Q: The target is a protein-N(Pi)-phosphohistidine--N-acetyl-D-glucosaminephosphotransferase from Luteimicrobium, possibly just one domain of it: MTSPHEDVVTAVPATRLVLSAPLDGVVHAIEDVPDHVFSAGIAGPGVAIEPDRPTHGPALAHAPVAGRLVTLFAHAFAVEPSPGTTVLVHLGIDTVRLAGEGFALYAAEGEQVAQGDPVIGWDPDGVEARGLGVLCPVVALQAEPGSVELLVEPGRQVTAGTPLLAWTPPTAA

The starting binder is a nanobody, numbered sequentially rather than by an antibody scheme: DVQLQASGGGSVQAGGSLRLSCVASQNNLSDYVMGWYRQVPGSQRERVALIHGDVADYAGSVEGRFTISRDNAKNSIYLQMNNLKPEDSAVYYCRAAHNKVYWGQGTQVTVSS

The predicted pose of the binder on its target:
Amino acid sequence: MTSPHEDVVTAVPATRLVLSAPLDGVVHAIEDVPDHVFSAGIAGPGVAIEPDRPTHGPALAHAPVAGRLVTLFAHAFAVEPSPGTTVLVHLGIDTVRLAGEGFALYAAEGEQVAQGDPVIGWDPDGVEARGLGVLCPVVALQAEPGSVELLVEPGRQVTAGTPLLAWTPPTAA
Amino acid sequence: DVQLQASGGGSVQAGGSLRLSCVASQNNLSDYVMGWYRQVPGSQRERVALIHGDVADYAGSVEGRFTISRDNAKNSIYLQMNNLKPEDSAVYYCRAAHNKVYWGQGTQVTVSS
């Protein structure tokens, strides 16, 4: 008689997370990002957004999901909706080199954010004038590629809050 | 360092109004993201309203009822709170941020039903 206590181990995910666009802009395939860590999927599956350029004030990057803001740099942030699940938003490419110039914090590290809360305001025109790329990767960190579904085809315009990705992470052990 | 002094809290009946003020010790904060957070005991601090340049942002729970504004001559920001509800009761904190976040002392708002 086979004991069932070890025969079936499923990491069946209990919750599907819908990640919203953190920015207004045009969606690009992650492979289009001119940075190998993103384009080769090393950081995780996702997309990039080419930001719209507002006529007044900064471009705003918003939380793609509700959770704890576990990382907050001037140019990038990560939200953890539950332990072991982290979504990274990176504003522009190589923008760490700007040492915060052109970026301003709307949130605080460790803060619990709601989906759609503003996190960083920035100036993509200023980044571009400095010769840096403005594509913004949005990735499910270290997620299995098959666990993330694109909800928006590359080439489409989105506004902040538009459903962008669906992520079904494994259930925590 | 930026020092922030918040005032204008108090007790009010539901449906009433209050105006919070925050004065900064340092001038020329136009590049800073200024604003208000609030905290109920046992909970984390939550965003209420932010102002950066002439752009304002509000939490959904207060949109349409609260208005943030800035007076550069007085080095101050304000939060006009209308149609107050008991769930707006909290300690309200003034905040300024650029690359670093600075917090003021809290001011208590109590809304009784």
């Amino acid at each position: 008689m086979t004991s069932p206590h070890e025969d079936v181990v499923t990491a069946v995910p209990a919750t599907r997370l819908v990640l919203s666009a953190p920015l207004d802009g045009v969606v690009h395939a992650i492979e289009d990002v001119p940075d190998h860590v993103f384009s080769a999927g090393i950081a995780g599956p996702g997309v990039a957004i080419e930001p719209d350029r507002p006529t007044h004030g900064p471009a705003l990057a918003h939380a793609p999901v509700a959770g704890r803001l576990v990382t907050l740099f001037a140019h990038a942030f990560a939200v953890e909706p539950s332990p072991g699940t982290t979504v990274l938003v990176h504003l522009g490419i190589d923008t760490v080199r700007l040492a915060g110039e052109g970026f301003a914090l709307y949130a605080a590290e460790g803060e619990q954010v709601a989906q759609g809360d503003p996190v960083i305001g920035w100036d993509p025109d200023g980044v571009e004038a400095r010769g840096l790329g403005v594509l913004c990767p949005v990735v499910a960190l270290q997620a299995e590629p098959g666990s993330v579904e694109l909800l928006v085809e590359p080439g489409r315009q989105v506004t902040a809050g538009t459903p962008l990705l669906a992520w079904t992470p494994p259930t925590a052990a | 360092d930026v020092q922030l002094q918040a005032s204008g809290g108090g007790s009010v009946q539901a449906g009433g109004s209050l105006r919070l003020s925050c004065v900064a010790s340092q001038n020329n904060l136009s590049d800073y993201v200024m604003g208000w957070y609030r905290q109920v005991p046992g909970s984390q601090r939550e965003r209420v309203a932010l102002i950066h340049g002439d752009v304002a942002d509000y939490a959904g729970s207060v949109e349409g009822r609260f208005t943030i504004s800035r007076d550069n001559a007085k080095n101050s920001i304000y939060l006009q709170m209308n149609n107050l509800k008991p769930e707006d009761s909290a300690v309200y904190y003034c905040r300024a941020a650029h690359n670093k976040v600075y917090w003021g002392q809290g001011t208590q708002v109590t809304v009784s039903s």

How does it sit?

A: Every structure and effect on binding here is a computer prediction, not a measurement. The binder's Val33, Leu50 and His52 gather around target Tyr106, while its Arg95 and His98 hydrogen-bond to the backbone of that stretch. From the framework, Tyr37 and Gln44 reach target Glu111 and Gln112, and Arg47 forms a salt bridge with target Asp117.

Q: The first round combines Val33Ile and Leu50Ile. Val33, in CDR1, rests against target Ala104, Leu105 and Tyr106, and Leu50, in CDR2, against Tyr106. What happens?

A: The modelled interface deteriorates sharply, and no reliable pose emerges. Isoleucine branches close to the backbone and may fit poorly beside Tyr106, but neither substitution can be singled out.

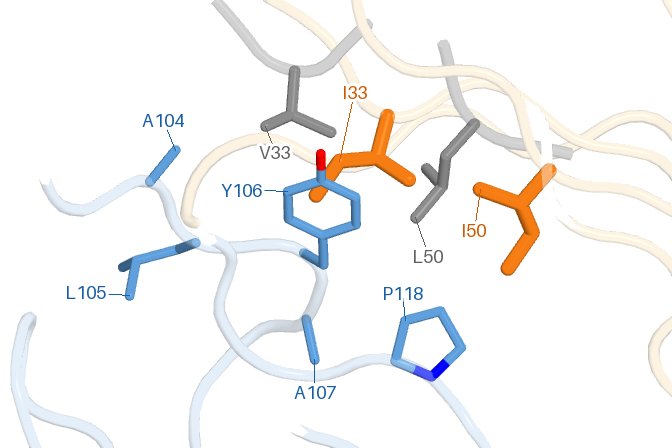
Val33Ile and Leu50Ile near target Leu105 and Tyr106, with old side chains gray, new ones orange and target residues blue. The close-ups each come from a single predicted structure, whose polar contacts are dashed; the text counts only contacts that most of the models share.

Q: What about Asp57Phe with Arg95Leu? Asp57, in CDR2, touches target Pro118, and Arg95, in CDR3, bonds to the backbone of target Leu105 and Tyr106.

A: Predicted binding is greatly reduced, and the binder cannot be placed with confidence. Leucine cannot make arginine's side-chain hydrogen bonds, a plausible cause, though the phenylalanine may contribute.

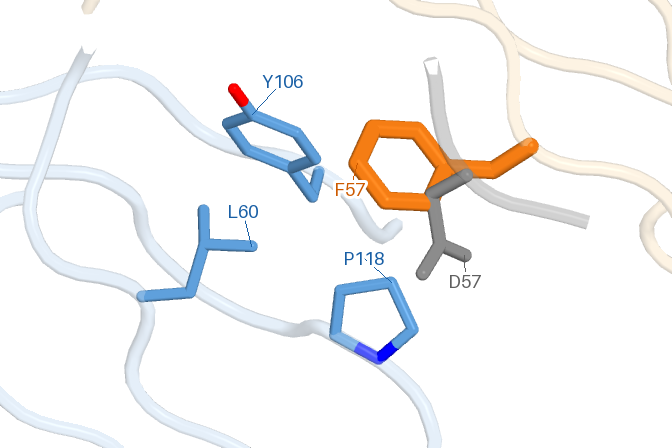
Asp57Phe with target Leu60, Tyr106 and Pro118.

Q: And Val33Leu alone, replacing the valine that lies against target Ala104, Leu105 and Tyr106?

A: It comes out ahead in the prediction and becomes the incumbent, the design that later substitutions build on. The pose shifts, with Leu33 meeting target Tyr106 and Pro118. Binder Arg95 gains a salt bridge to target Glu111, and binder Ala97 settles against Tyr106. Binder Leu50 moves from Tyr106 to Pro118, which binder Arg47 and Asp57 leave. The longer hydrophobic side chain probably favors this new seating.

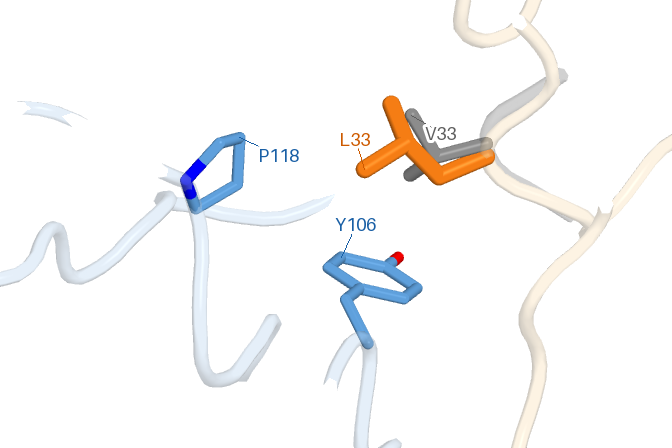
Val33Leu with target Tyr106 and Pro118, the old binder superposed on the new pose.

Q: Next come Leu33Lys and Asn99Tyr. Leu33 sits against target Tyr106 and Pro118, while Asn99, in CDR3, now bonds to the backbone of target Leu105 through both its main chain and its side chain.

A: The pair is computed to be highly unfavorable and yields no dependable pose. A charge enters a hydrophobic contact and a bulky ring replaces a small amide, so either could be responsible.

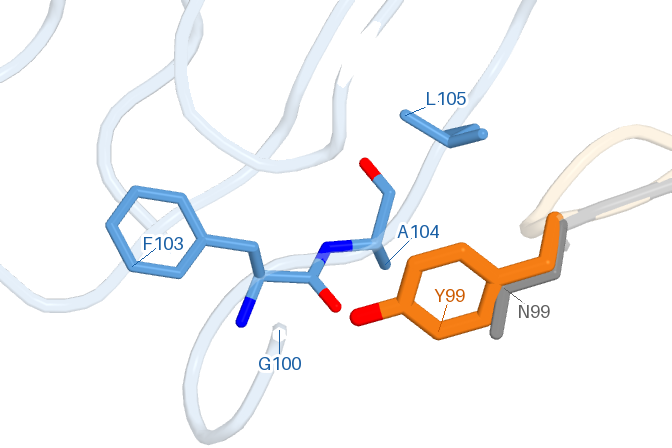
Asn99Tyr with target Phe103, Ala104 and Leu105, superposed on the earlier pose.

Q: How does Asn99Lys fare, at that asparagine bonded to target Leu105?

A: It falls far behind in the prediction, with no trustworthy placement. Lysine can donate hydrogen bonds, but is probably too long and flexible to mimic a short amide beside the target's strand.

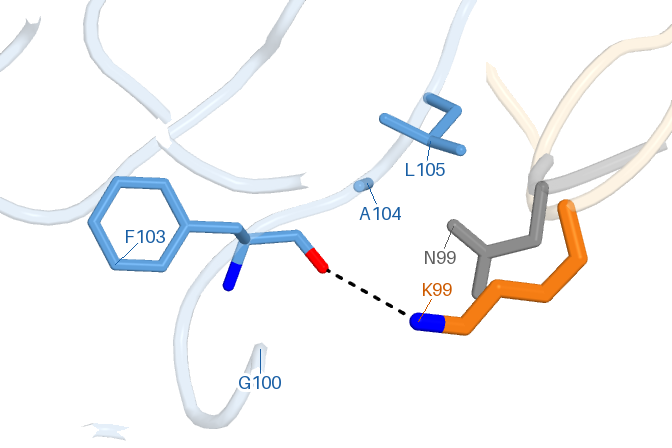
Asn99Lys beside target Phe103, Ala104 and Leu105.

Q: His52, in CDR2, contacts target Pro58 and Tyr106 and hydrogen-bonds to the tyrosine. What does His52Phe do?

A: The modelled interface improves, and Phe52 is carried forward. The hydrogen bond goes, and binder Leu50 loses target Pro118, but the new ring touches target Leu60 as well as Pro58 and Tyr106. An aromatic face seems to suit this largely hydrophobic patch.

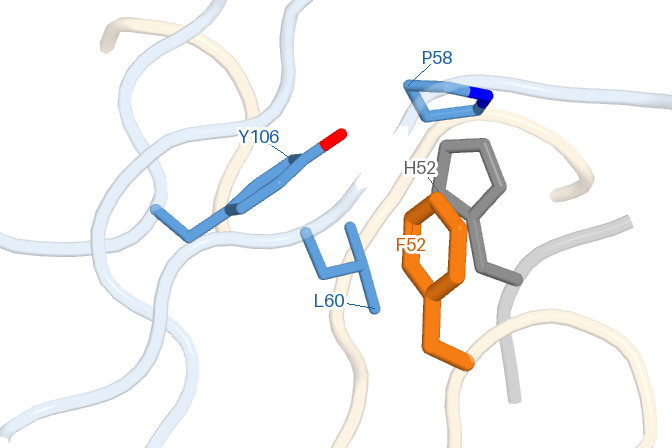
His52Phe with target Pro58, Leu60 and Tyr106.

Q: Val55Glu and Asp57Leu change CDR2 residues that have no consistent target contact in this pose. What is the result?

A: Predicted binding is improved, and both join the incumbent. Glu55 still has no regular partner, and Leu57 only grazes target Gly116, Asp117 and Pro118. Removing a negative charge near Asp117 might help, but the contacts do not explain the gain or show which substitution supplies it.

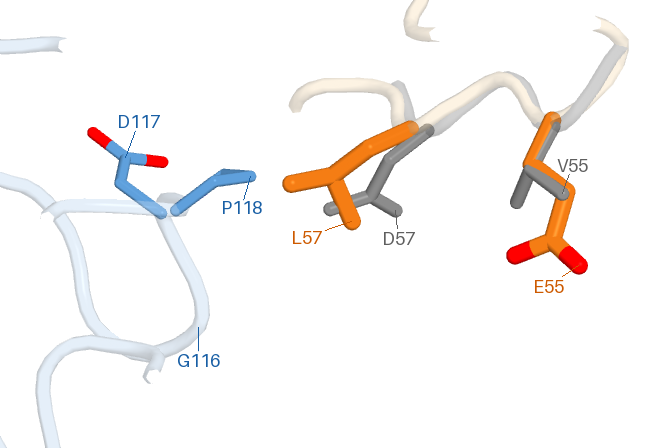
Asp57Leu and Val55Glu with target Gly116, Asp117 and Pro118.

Q: Arg95 bonds to the backbone of target Tyr106 and pairs with target Glu111. What follows from Arg95Asn?

A: Predicted binding drops steeply, and the pose becomes uncertain. Asparagine is polar but short and neutral, which suggests that this position needs arginine's reach, its charge or both.

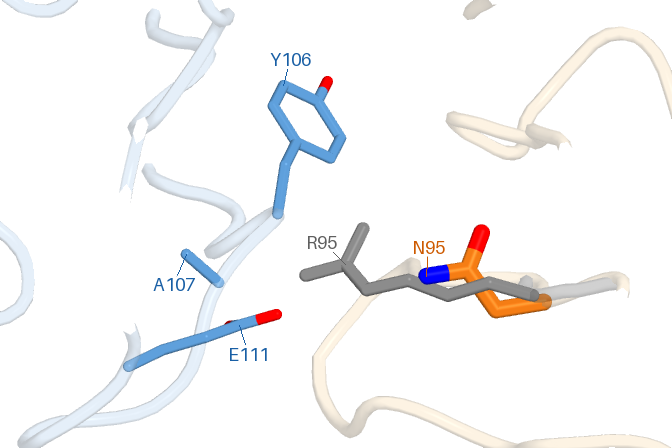
Arg95Asn with target Tyr106, Ala107 and Glu111, superposed on the earlier pose.

Q: What of Leu57His, where the leucine brushes target Gly116, Asp117 and Pro118?

A: Predicted binding is essentially unchanged, so Leu57 stays. His57 rests on Pro118, and binder Glu55 now touches and hydrogen-bonds to target His62. These additions bring no clear benefit, perhaps because they lie at the edge of the interface.

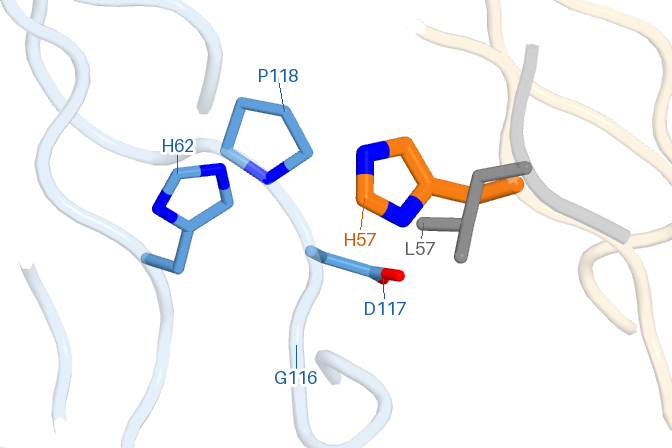
Leu57His with target His62, Asp117 and Pro118.

Q: Take Phe52Pro with Leu57Tyr. Phe52 covers target Pro58, Leu60 and Tyr106, while Leu57 skims target Gly116 through Pro118.

A: This variant comes out far behind in the prediction. Pro52 keeps only Leu60, Tyr57 lies against target Leu60 and His62, and binder Leu50 loses a contact with target Asp117. Giving up the ring at 52 probably matters, and proline may distort the loop, but the tyrosine's share is unknown.

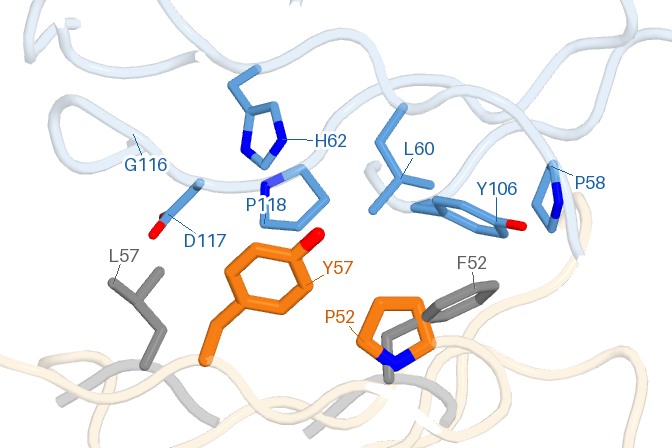
Phe52Pro and Leu57Tyr with target Pro58, Leu60, His62 and Tyr106.

Q: And Phe52Asn alone, replacing the ring against target Pro58, Leu60 and Tyr106?

A: The modelled interface deteriorates. Asn52 loses Pro58 and makes only glancing contact with Leu60 and Tyr106. A small polar amide presumably covers too little of the patch.

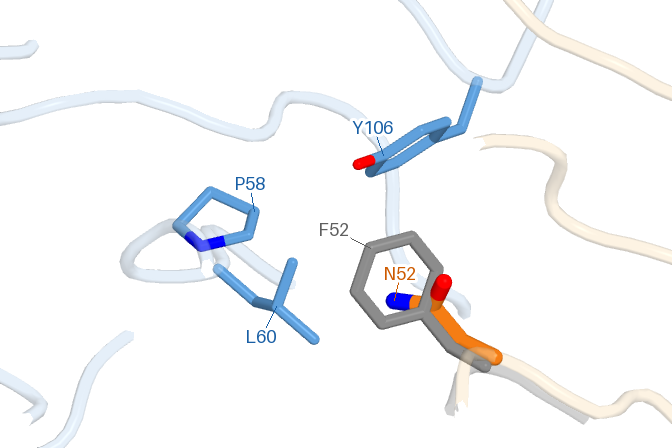
Phe52Asn with target Pro58, Leu60 and Tyr106.

Q: Phe52His puts the original residue back against those same target residues. How does it compare?

A: The prediction has it about level, and the incumbent keeps Phe52. Histidine now touches Pro58, Leu60 and Tyr106 and recovers the hydrogen bond to Tyr106. Either flat ring apparently serves, so phenylalanine's earlier advantage may depend on positions 55 and 57, which have since changed.

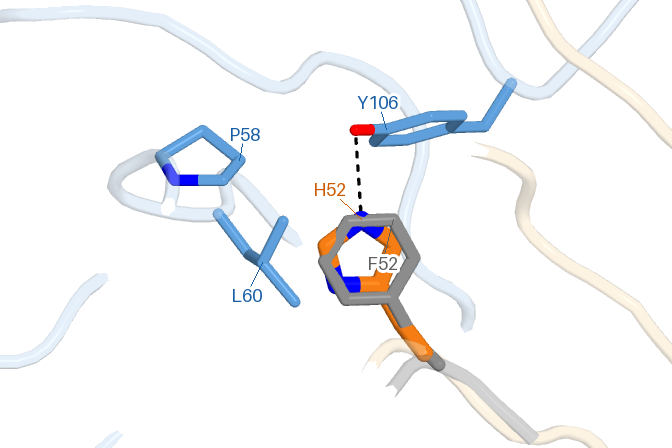
Phe52His with target Pro58, Leu60 and Tyr106.

Q: Asn99Leu puts a similarly sized hydrophobic side chain in place of the amide bonded to target Leu105. What is the effect?

A: It is computed to be strongly unfavorable. Leu99 loses its hydrogen bonds and only brushes target Phe103, Ala104 and Leu105, while binder His98 takes over the main-chain bond to Leu105. Size alone seems insufficient without the amide's polar grip.

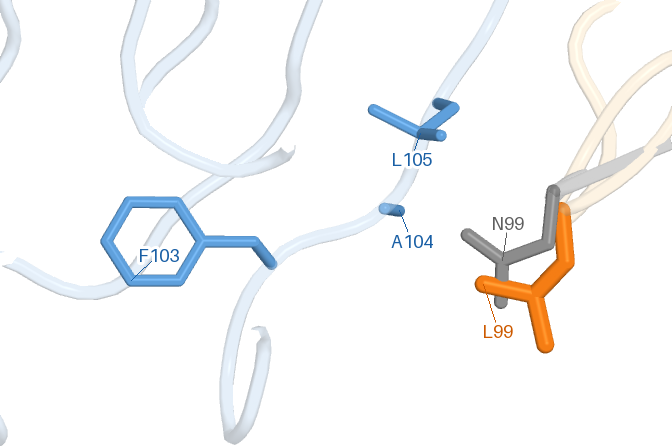
Asn99Leu beside target Phe103, Ala104 and Leu105.

Q: Suppose Asn99Leu comes with Ala97Met. In CDR3, Ala97 touches target Tyr106, near the bonds between Asn99 and target Leu105.

A: Predicted binding is again heavily reduced, this time without a credible pose. Methionine may crowd Tyr106, but Leu99 is already very costly alone, so all that can be said is that Met97 does not rescue it.

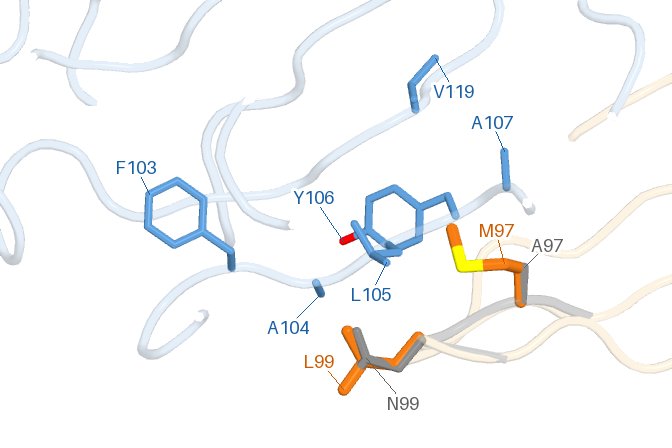
Ala97Met and Asn99Leu with target Leu105, Tyr106 and Ala107, superposed on the earlier pose.

Q: What about Asn99Gly, which removes the side chain bonded to target Leu105?

A: It comes out behind in the prediction, though by less than lysine or leucine. Gly99 preserves the main-chain bond to Leu105 and loses the side-chain one. The amide therefore appears useful, and an ill-suited side chain seems more disruptive than none.

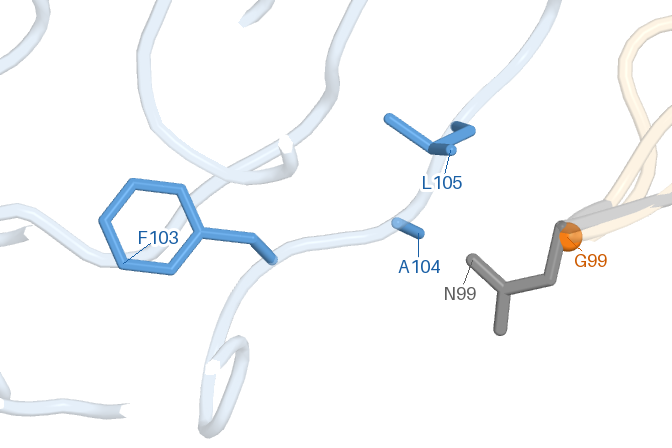
Asn99Gly beside target Phe103, Ala104 and Leu105.

Q: How does Phe52Val do against target Pro58, Leu60 and Tyr106, where the phenyl ring sits?

A: Predicted binding is reduced. Val52 holds Leu60 and Tyr106 but misses Pro58, and binder Leu50 slips off target Asp117. Hydrophobicity apparently does not replace the breadth of a ring.

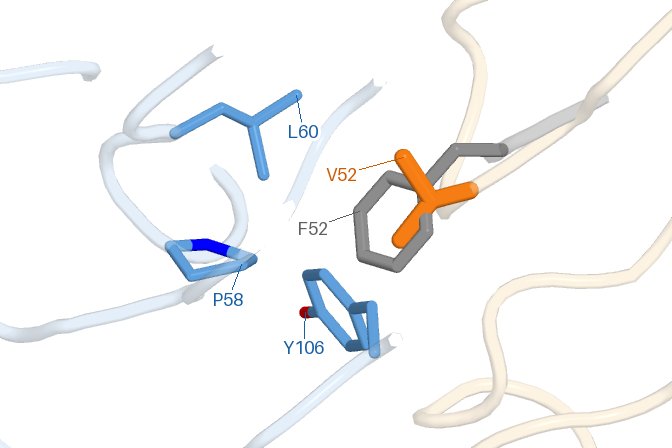
Phe52Val with target Pro58, Leu60 and Tyr106.

Q: Consider Leu57Trp with Arg95His. Leu57 lightly touches target Gly116 through Pro118, and Arg95 links the backbone of target Tyr106 to target Glu111.

A: The modelled interface deteriorates badly. Trp57 spreads over target Leu60, His62 and Pro118, and binder Tyr37 bonds to Glu111, but His95 loses its polar links and merely grazes Tyr106. Given the Arg95Asn result, losing arginine is the likelier cause, although the tryptophan is not tested alone.

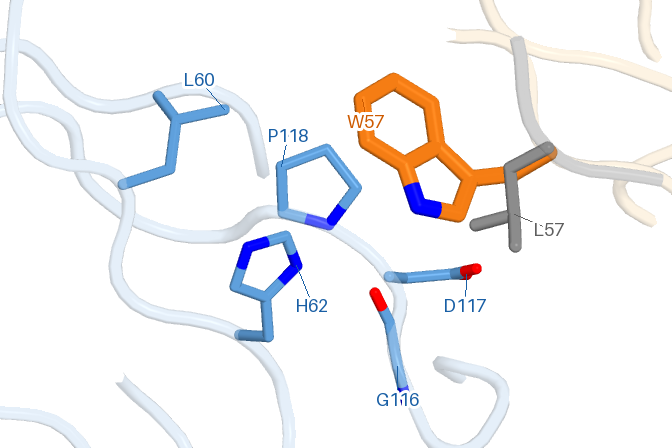
Leu57Trp with target Leu60, His62 and Pro118.

Q: And Leu33Met, at the leucine lying against target Tyr106 and Pro118?

A: It is computed to be unfavorable. Met33 keeps the same partners, while binder Leu50 loses target Asp117. The contacts explain little, though a flexible, unbranched chain may fill the space less snugly.

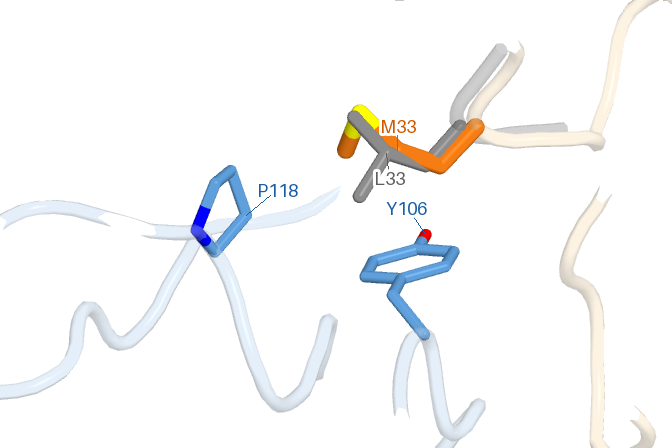
Leu33Met with target Tyr106 and Pro118.

Q: Which design is best overall?

A: The one carrying Val33Leu, His52Phe, Val55Glu and Asp57Leu, which comes out far ahead of the start in the prediction and has a confidently modelled interface.

Its sequence is: DVQLQASGGGSVQAGGSLRLSCVASQNNLSDYLMGWYRQVPGSQRERVALIFGDEALYAGSVEGRFTISRDNAKNSIYLQMNNLKPEDSAVYYCRAAHNKVYWGQGTQVTVSS

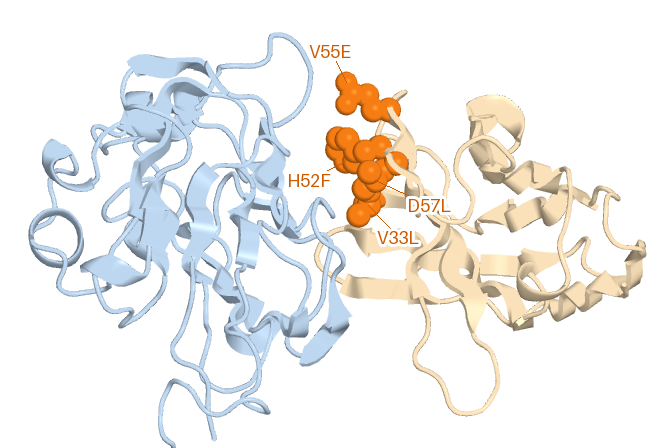
The final complex, with the target pale blue, the binder pale orange and side chains that differ from the start as orange spheres.

Q: What does this target want from a binder?

A: The predictions favor close packing around target Tyr106, flanked by polar anchors. Binder position 33 does best with leucine, spanning Tyr106 and Pro118. Position 52 wants a flat ring, phenylalanine or histidine, across target Pro58, Leu60 and Tyr106. In CDR3, the favored anchors are Arg95, reaching the Tyr106 backbone and target Glu111, and Asn99, gripping the backbone of target Leu105.

In support, binder Ala97 touches Tyr106, Val101 meets target Ala107, and Arg47 and Leu50 engage target Asp117, the arginine through a salt bridge. Alongside Glu55, position 57 accepts leucine or histidine.

The predictions argue against replacing Arg95 or Asn99, shrinking the ring at 52, or using methionine at 33. Extra contacts around target His62 do not appear to make up for losses at those central positions.